The target was an anti-sigma factor antagonist from Thermodesulfobacteriota, possibly a single domain of it: MDFESKSVGKVVTIKATGRMDAVTAPTFEQECMRWVEKGNVDLIVDFSGLEYISSAGLRIILGVGKKLKAQGGSLTFGGMSAMVKEVFDISGFASIFPVHDSVEAALAAK

The starting binder was a nanobody, numbered sequentially rather than by an antibody scheme: QVKLEESGGGSVQTGGSLRLTCAASGRTYRIEAMGWFRQAPGKEREFVSGILWDGDNTGYADSVKGRFTISRDNAKNTVDLQMNSLKPEDTAIYYCAAIFVFRPGGRPSQKTYWGQGTQVTVSS

The site was a largely helical surface bordered by loops. Target Ile90 lay against binder Phe37, Ala97, Ile99, Thr112 and Trp114. The binder's CDR2 loop met target Ser55, Leu58, Arg59 and Leu62, while CDR3 reached target Arg19, Glu51, Tyr52 and Glu86.

All structures and binding outcomes here were computed, and none was tested experimentally. Each design was made from and compared with the best so far, called the template.

## Design 1

The Gly50→Gln, Asp54→Gln and Thr112→Asn variant was predicted to have much lower affinity. In CDR2, Gln50 packed against target Ser91, but neutral Gln54 gave up aspartate's salt bridge to target Arg59 and hydrogen bond to Ser55, making only a backbone hydrogen bond with Arg59. Asn112 kept threonine's contacts, so the cost may have lain in CDR2.

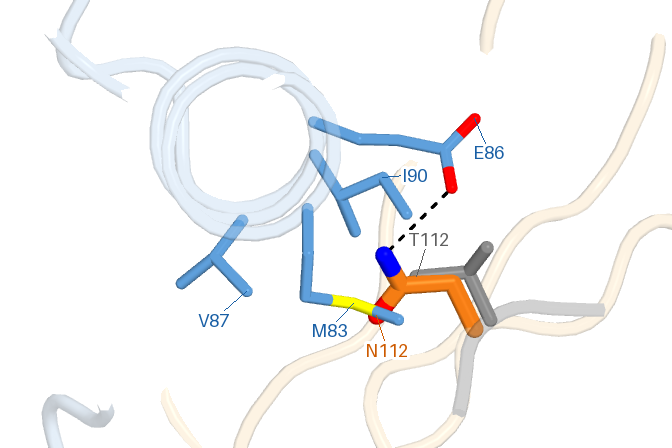
Thr112→Asn near target Glu86 and Ile90, with the old side chain gray, the new one orange and target residues blue. In every panel, a dashed line is a polar contact in that particular model; the text counts only contacts that most of the models share.

## Design 2

Ile99→Met, Ser109→Gly and Thr112→Lys yielded a binder expected to grip less firmly than the template. In CDR3, Met99 extended to target Met83 and Glu86, Lys112 formed a salt bridge with Glu86, and Gly109 stayed peripheral. However, framework Trp114 lost its hold on target Glu86 and Ile90, possibly offsetting those gains.

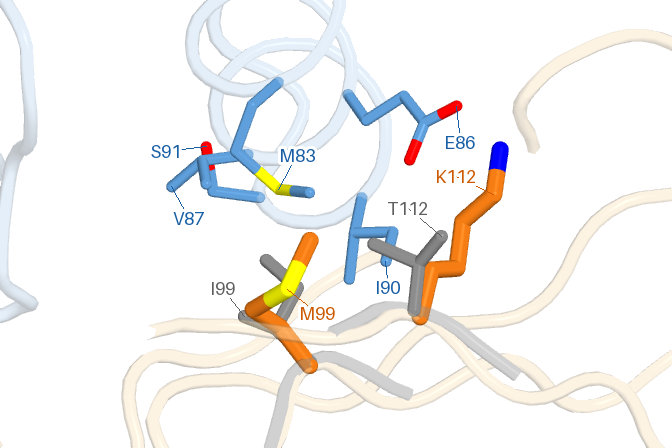
Ile99→Met and Thr112→Lys near target Met83, Glu86, Val87 and Ile90.

## Design 3

Met34→Arg, Lys111→Gln and Thr112→Ile likely made a poorer binder. Positions 34 and 111 only grazed the target, before and after. Ile112 reached target Met83 but, lacking a hydroxyl, could not hydrogen-bond to Glu86. Binder Asp54 also lost its bond to target Ser55, and either loss could have mattered.

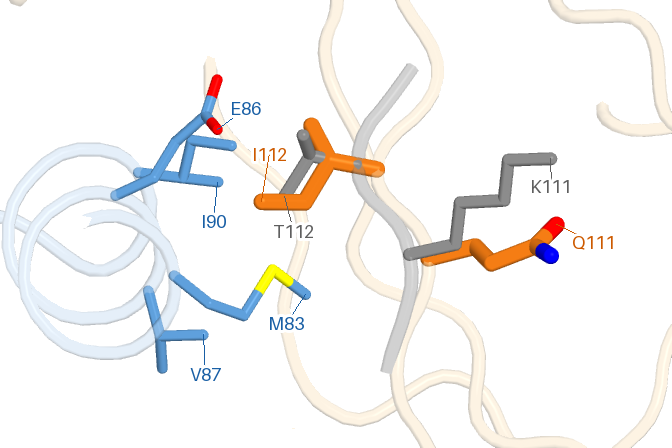
Thr112→Ile and Lys111→Gln near target Met83, Glu86 and Ile90.

## Design 4

With Glu32→Leu, Asp54→Glu and Lys111→Ala swapped in, the nanobody ended up a stronger predicted binder. In CDR1, Glu32 had touched target Ser54 and hydrogen-bonded to the Ser55 backbone. Leu32 instead packed against Ser55, Leu58 and Val87, a plausible gain because the last two are hydrophobic. Glu54 preserved aspartate's polar contacts, and Ala111 remained marginal. This became the template.

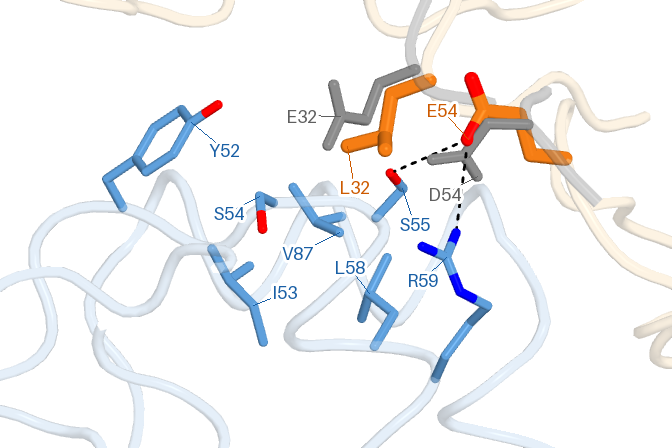
Glu32→Leu and Asp54→Glu near target Ser55, Leu58, Arg59 and Val87.

## Design 5

The Asn57→Arg, Ile99→Trp and Arg107→Trp variant was computed to be far weaker. It could not be placed reliably on the target, so its contacts were unknown. Tryptophan may have been too bulky for Ile99's spot against target Val87 and Ile90, and at 107 it could not replace arginine's salt bridge to target Glu51.

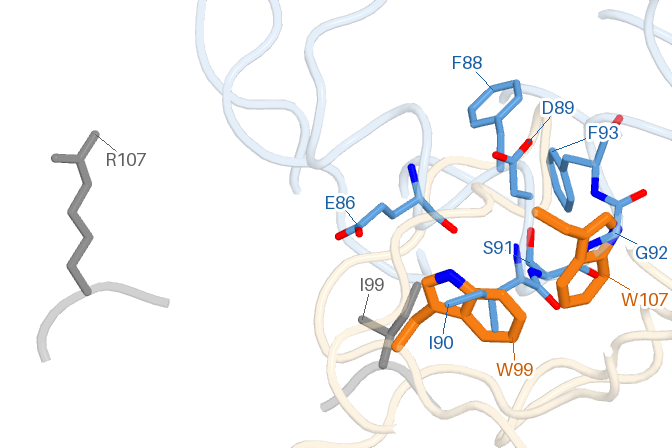
Ile99→Trp and Arg107→Trp, laid onto the template's pose, with target Glu86, Ile90 and Ser91 drawn.

## Design 6

Gly35→Asn, Thr58→Pro and Pro108→Gly gave a much looser predicted grip, again without a dependable complex. Binder Gly35 had skimmed target Ile90, perhaps leaving little room for a side chain. Proline at 58 could have distorted CDR2, while glycine removed the Pro108 ring that had rested on target Tyr52.

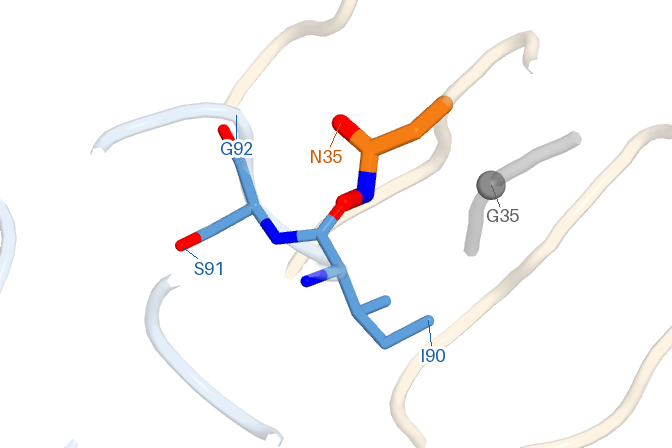
Gly35→Asn near target Ile90, Ser91 and Gly92.

## Design 7

Ala33→Asp, Gly35→Asn and Leu52→Met were likely far worse for binding than the template. No trustworthy pose emerged. Binder Ala33 had packed on target Ser91, where an enclosed charge could be costly, and Leu52 had fitted against target Leu58 and Phe93. Asn35 recurred, though never alone.

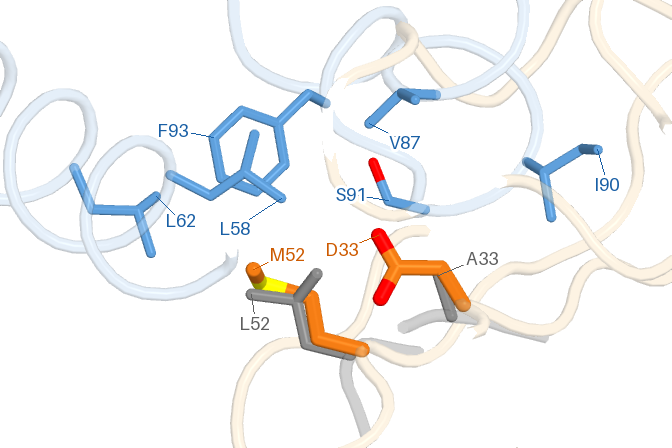
Leu52→Met and Ala33→Asp, laid onto the template's pose, near target Leu58, Ser91 and Phe93.

## Design 8

Swapping in Gly35→Phe, Asn57→Phe and Pro108→Gln left a much weaker predicted binder. Its position on the target was uncertain. A ring at 35 might have crowded target Ile90, and losing Pro108 might have loosened CDR3 at target Arg19 and Tyr52. The effect of Phe57, where asparagine had touched target Leu62, could not be separated out.

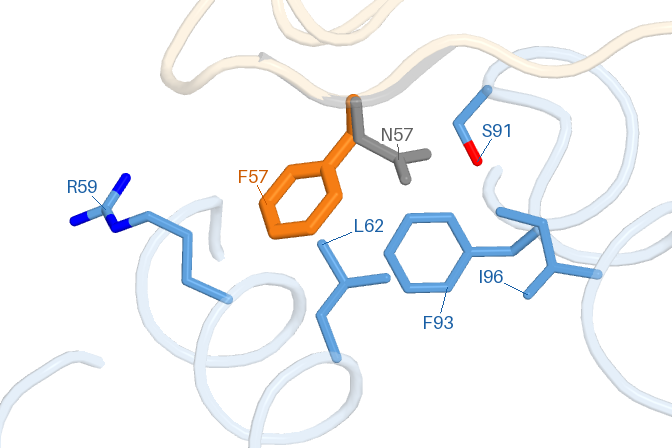
Asn57→Phe, laid onto the template's pose, near target Leu62, Phe93 and Ile96.

## Design 9

The Gly55→Val, Ser109→Val and Thr112→Arg variant raised predicted affinity. Binder Gly55 had made no lasting contact, whereas valine packed against target Ser55 and Arg59. Arg112 turned the hydrogen bond with target Glu86 into a salt bridge and still touched Ile90, while Val109 stayed at the edge. Lys112 had also formed that bridge in a weaker design, so charge alone did not explain the result. This became the template.

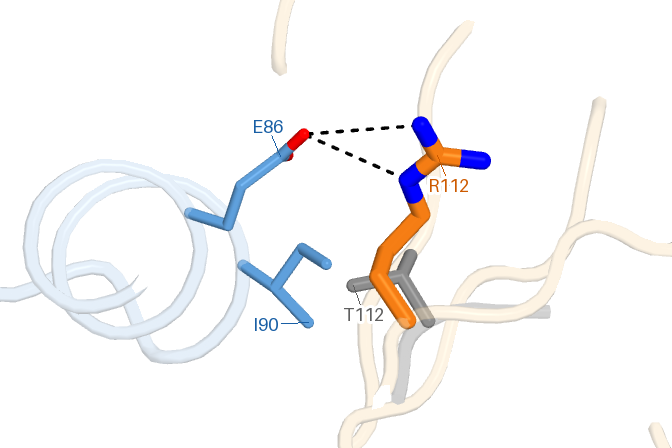
Thr112→Arg near target Glu86 and Ile90.

## Design 10

Leu32→Phe, Leu52→Arg and Ile99→Val yielded a binder modeled to hold far less firmly. Phe32 retained leucine's contacts, but Arg52 abandoned target Leu58, Ser91 and Phe93 to hydrogen-bond with Ser55. The shorter Val99 kept target Ile90 but lost Glu86 and Val87. Reduced hydrophobic packing was a plausible cause.

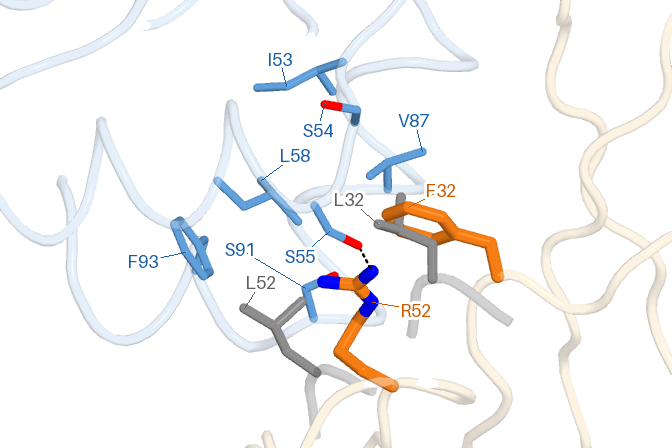
Leu32→Phe and Leu52→Arg near target Ser55, Leu58, Val87 and Phe93.

## Design 11

Ala97→Tyr, Arg107→Thr and Gln110→Phe likely produced a much poorer binder. Tyr97 added a hydrogen bond to target Glu86, but Thr107 lost the salt bridge to target Glu51. Phe110 packed more widely while forfeiting glutamine's hydrogen bond to the target Ile53 backbone. Binder Phe37 also left target Ile90, suggesting that the added bulk shifted the fit.

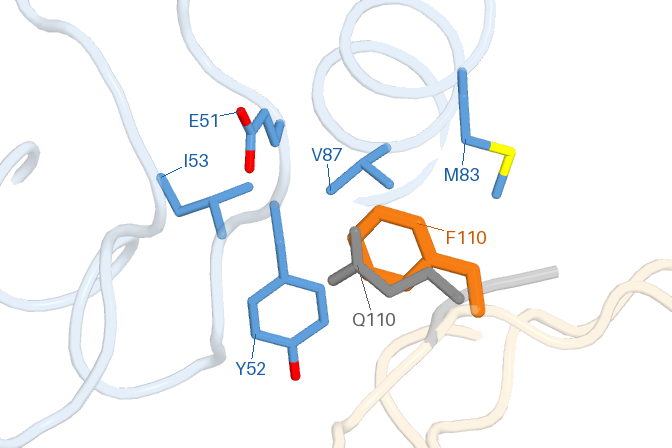
Gln110→Phe near target Tyr52, Ile53, Met83 and Val87.

## Design 12

With Gly35→Ser, Ala98→Val and Val101→Ile, expected binding ended up far weaker. Ser35 pressed on target Ile90, Val98 lost alanine's faint contact there, and Ile101, like valine, only brushed target Tyr52. Binder Val55 slipped off target Ser55. These small shifts did not explain so large a drop.

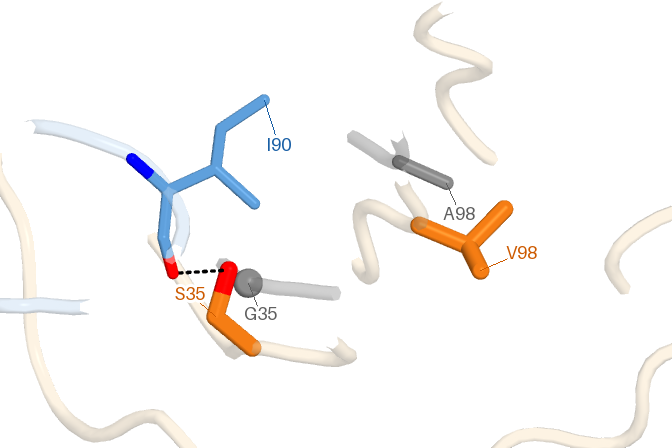
Gly35→Ser and Ala98→Val near target Ile90.

## Design 13

The Leu32→Thr, Val55→Thr and Arg107→Gly variant sharply reduced predicted affinity. The smaller, polar Thr32 no longer reached target Leu58 or Val87, and Thr55 kept target Arg59 but lost Ser55. Gly107 surrendered both the packing on target Arg19 and the Glu51 salt bridge. All three losses may have contributed.

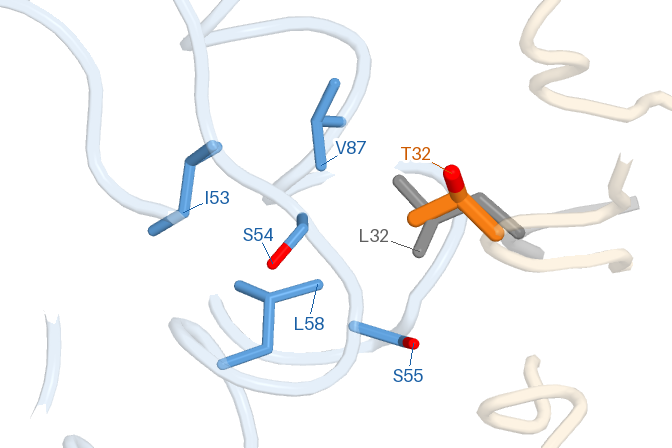
Leu32→Thr near target Ser55, Leu58 and Val87.

## Design 14

Ile51→Thr, Leu52→Phe and Ile99→Met gave a binder predicted to grip less tightly. Position 51 stayed marginal, while Phe52 added target Leu62 and Met99 added target Met83 to their existing partners. The contacts did not account for the decline, though Met99 had also appeared in the weaker design 2.

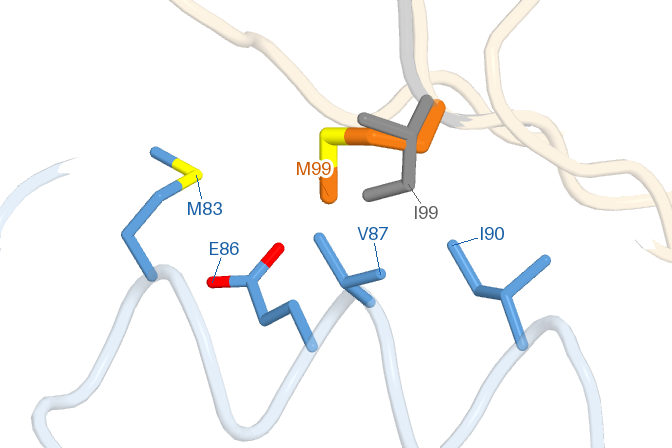
Ile99→Met near target Met83, Glu86, Val87 and Ile90.

## Design 15

Leu32→Ile, Ile51→Tyr and Val101→Met were likely to bind much more poorly than the template. Ile32 lost target Val87 and only grazed Ser55 and Leu58, suggesting that branching close to the backbone suited this spot poorly. Tyr51 and Met101 remained peripheral, and binder Arg112 came away from target Ile90.

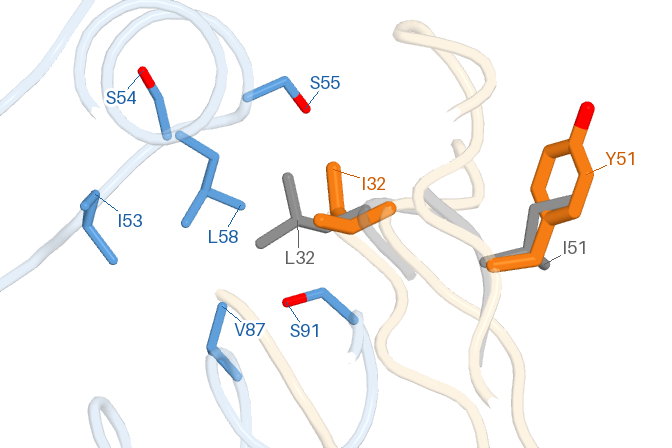
Leu32→Ile and Ile51→Tyr near target Ser55, Leu58, Val87 and Ser91.

## Design 16

Swapping in Asn57→Phe, Val101→Ile and Gln110→Asn left a stronger predicted binder. Asn57 had touched only target Leu62, whereas Phe57 also covered Gly92, Phe93 and Ile96, a nonpolar patch suited to a ring. Ile101 now packed on target Tyr52, and Asn110 kept the bond to the target Ile53 backbone while adding Val87. Phe57 and Ile101 had appeared in designs 8 and 12, so accompanying mutations probably drove those declines. This became the template.

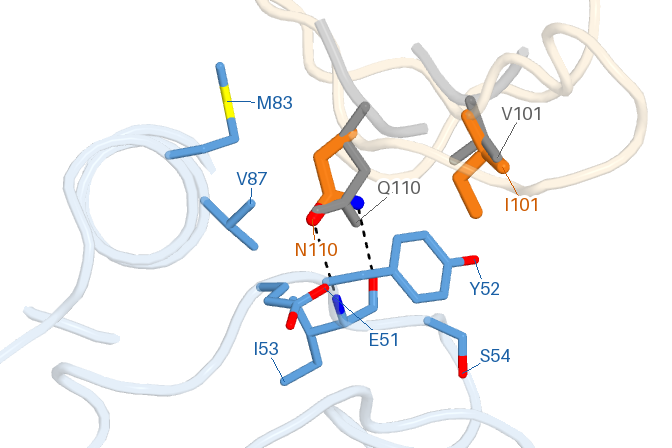
Gln110→Asn and Val101→Ile near target Tyr52, Ile53, Met83 and Val87.

## What the target favored

Design 16 was the best overall, carrying the mutations of designs 4, 9 and 16. It had a confidently modeled interface and was predicted to bind far better than the starting nanobody.

Its sequence was: QVKLEESGGGSVQTGGSLRLTCAASGRTYRILAMGWFRQAPGKEREFVSGILWEVDFTGYADSVKGRFTISRDNAKNTVDLQMNSLKPEDTAIYYCAAIFIFRPGGRPVNARYWGQGTQVTVSS

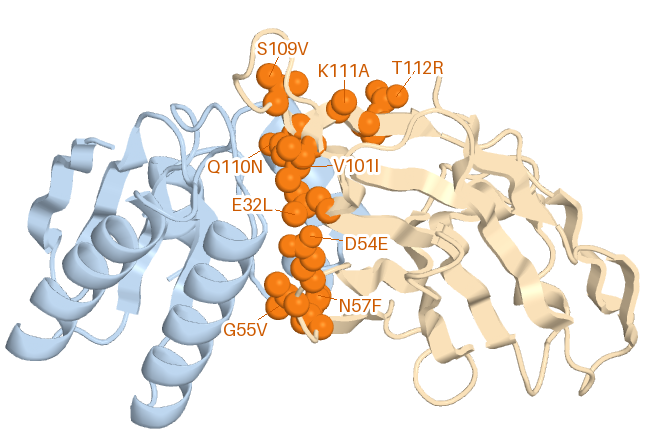
The final complex, with the target pale blue, the binder pale orange and side chains that differ from the start as orange spheres.

Because mutations always came in threes, preferences at single positions remained inferences. The predictions favored well-fitted hydrophobic side chains on the target's helices: binder Leu32 against Leu58 and Val87, Leu52 against Leu58 and Phe93, Val55 against Ser55 and Arg59, and Phe57 against Leu62, Phe93 and Ile96. Binder Phe37, Ala97 and Ile99 surrounded target Ile90, while Pro108 and Ile101 rested on target Tyr52.

They also favored polar anchors in CDR3: Arg107 for target Glu51, Arg112 for target Glu86, and an amide at 110 for the target Ile53 backbone. Binder Glu54 ended with only a backbone hydrogen bond to target Arg59, so its earlier salt bridge appeared dispensable.

The predictions argued against any side chain at binder position 35, shorter or differently branched residues at 32, a charge at 52, and replacing Ile99, Arg107 or Pro108. Extra contacts alone did not ensure better predicted binding.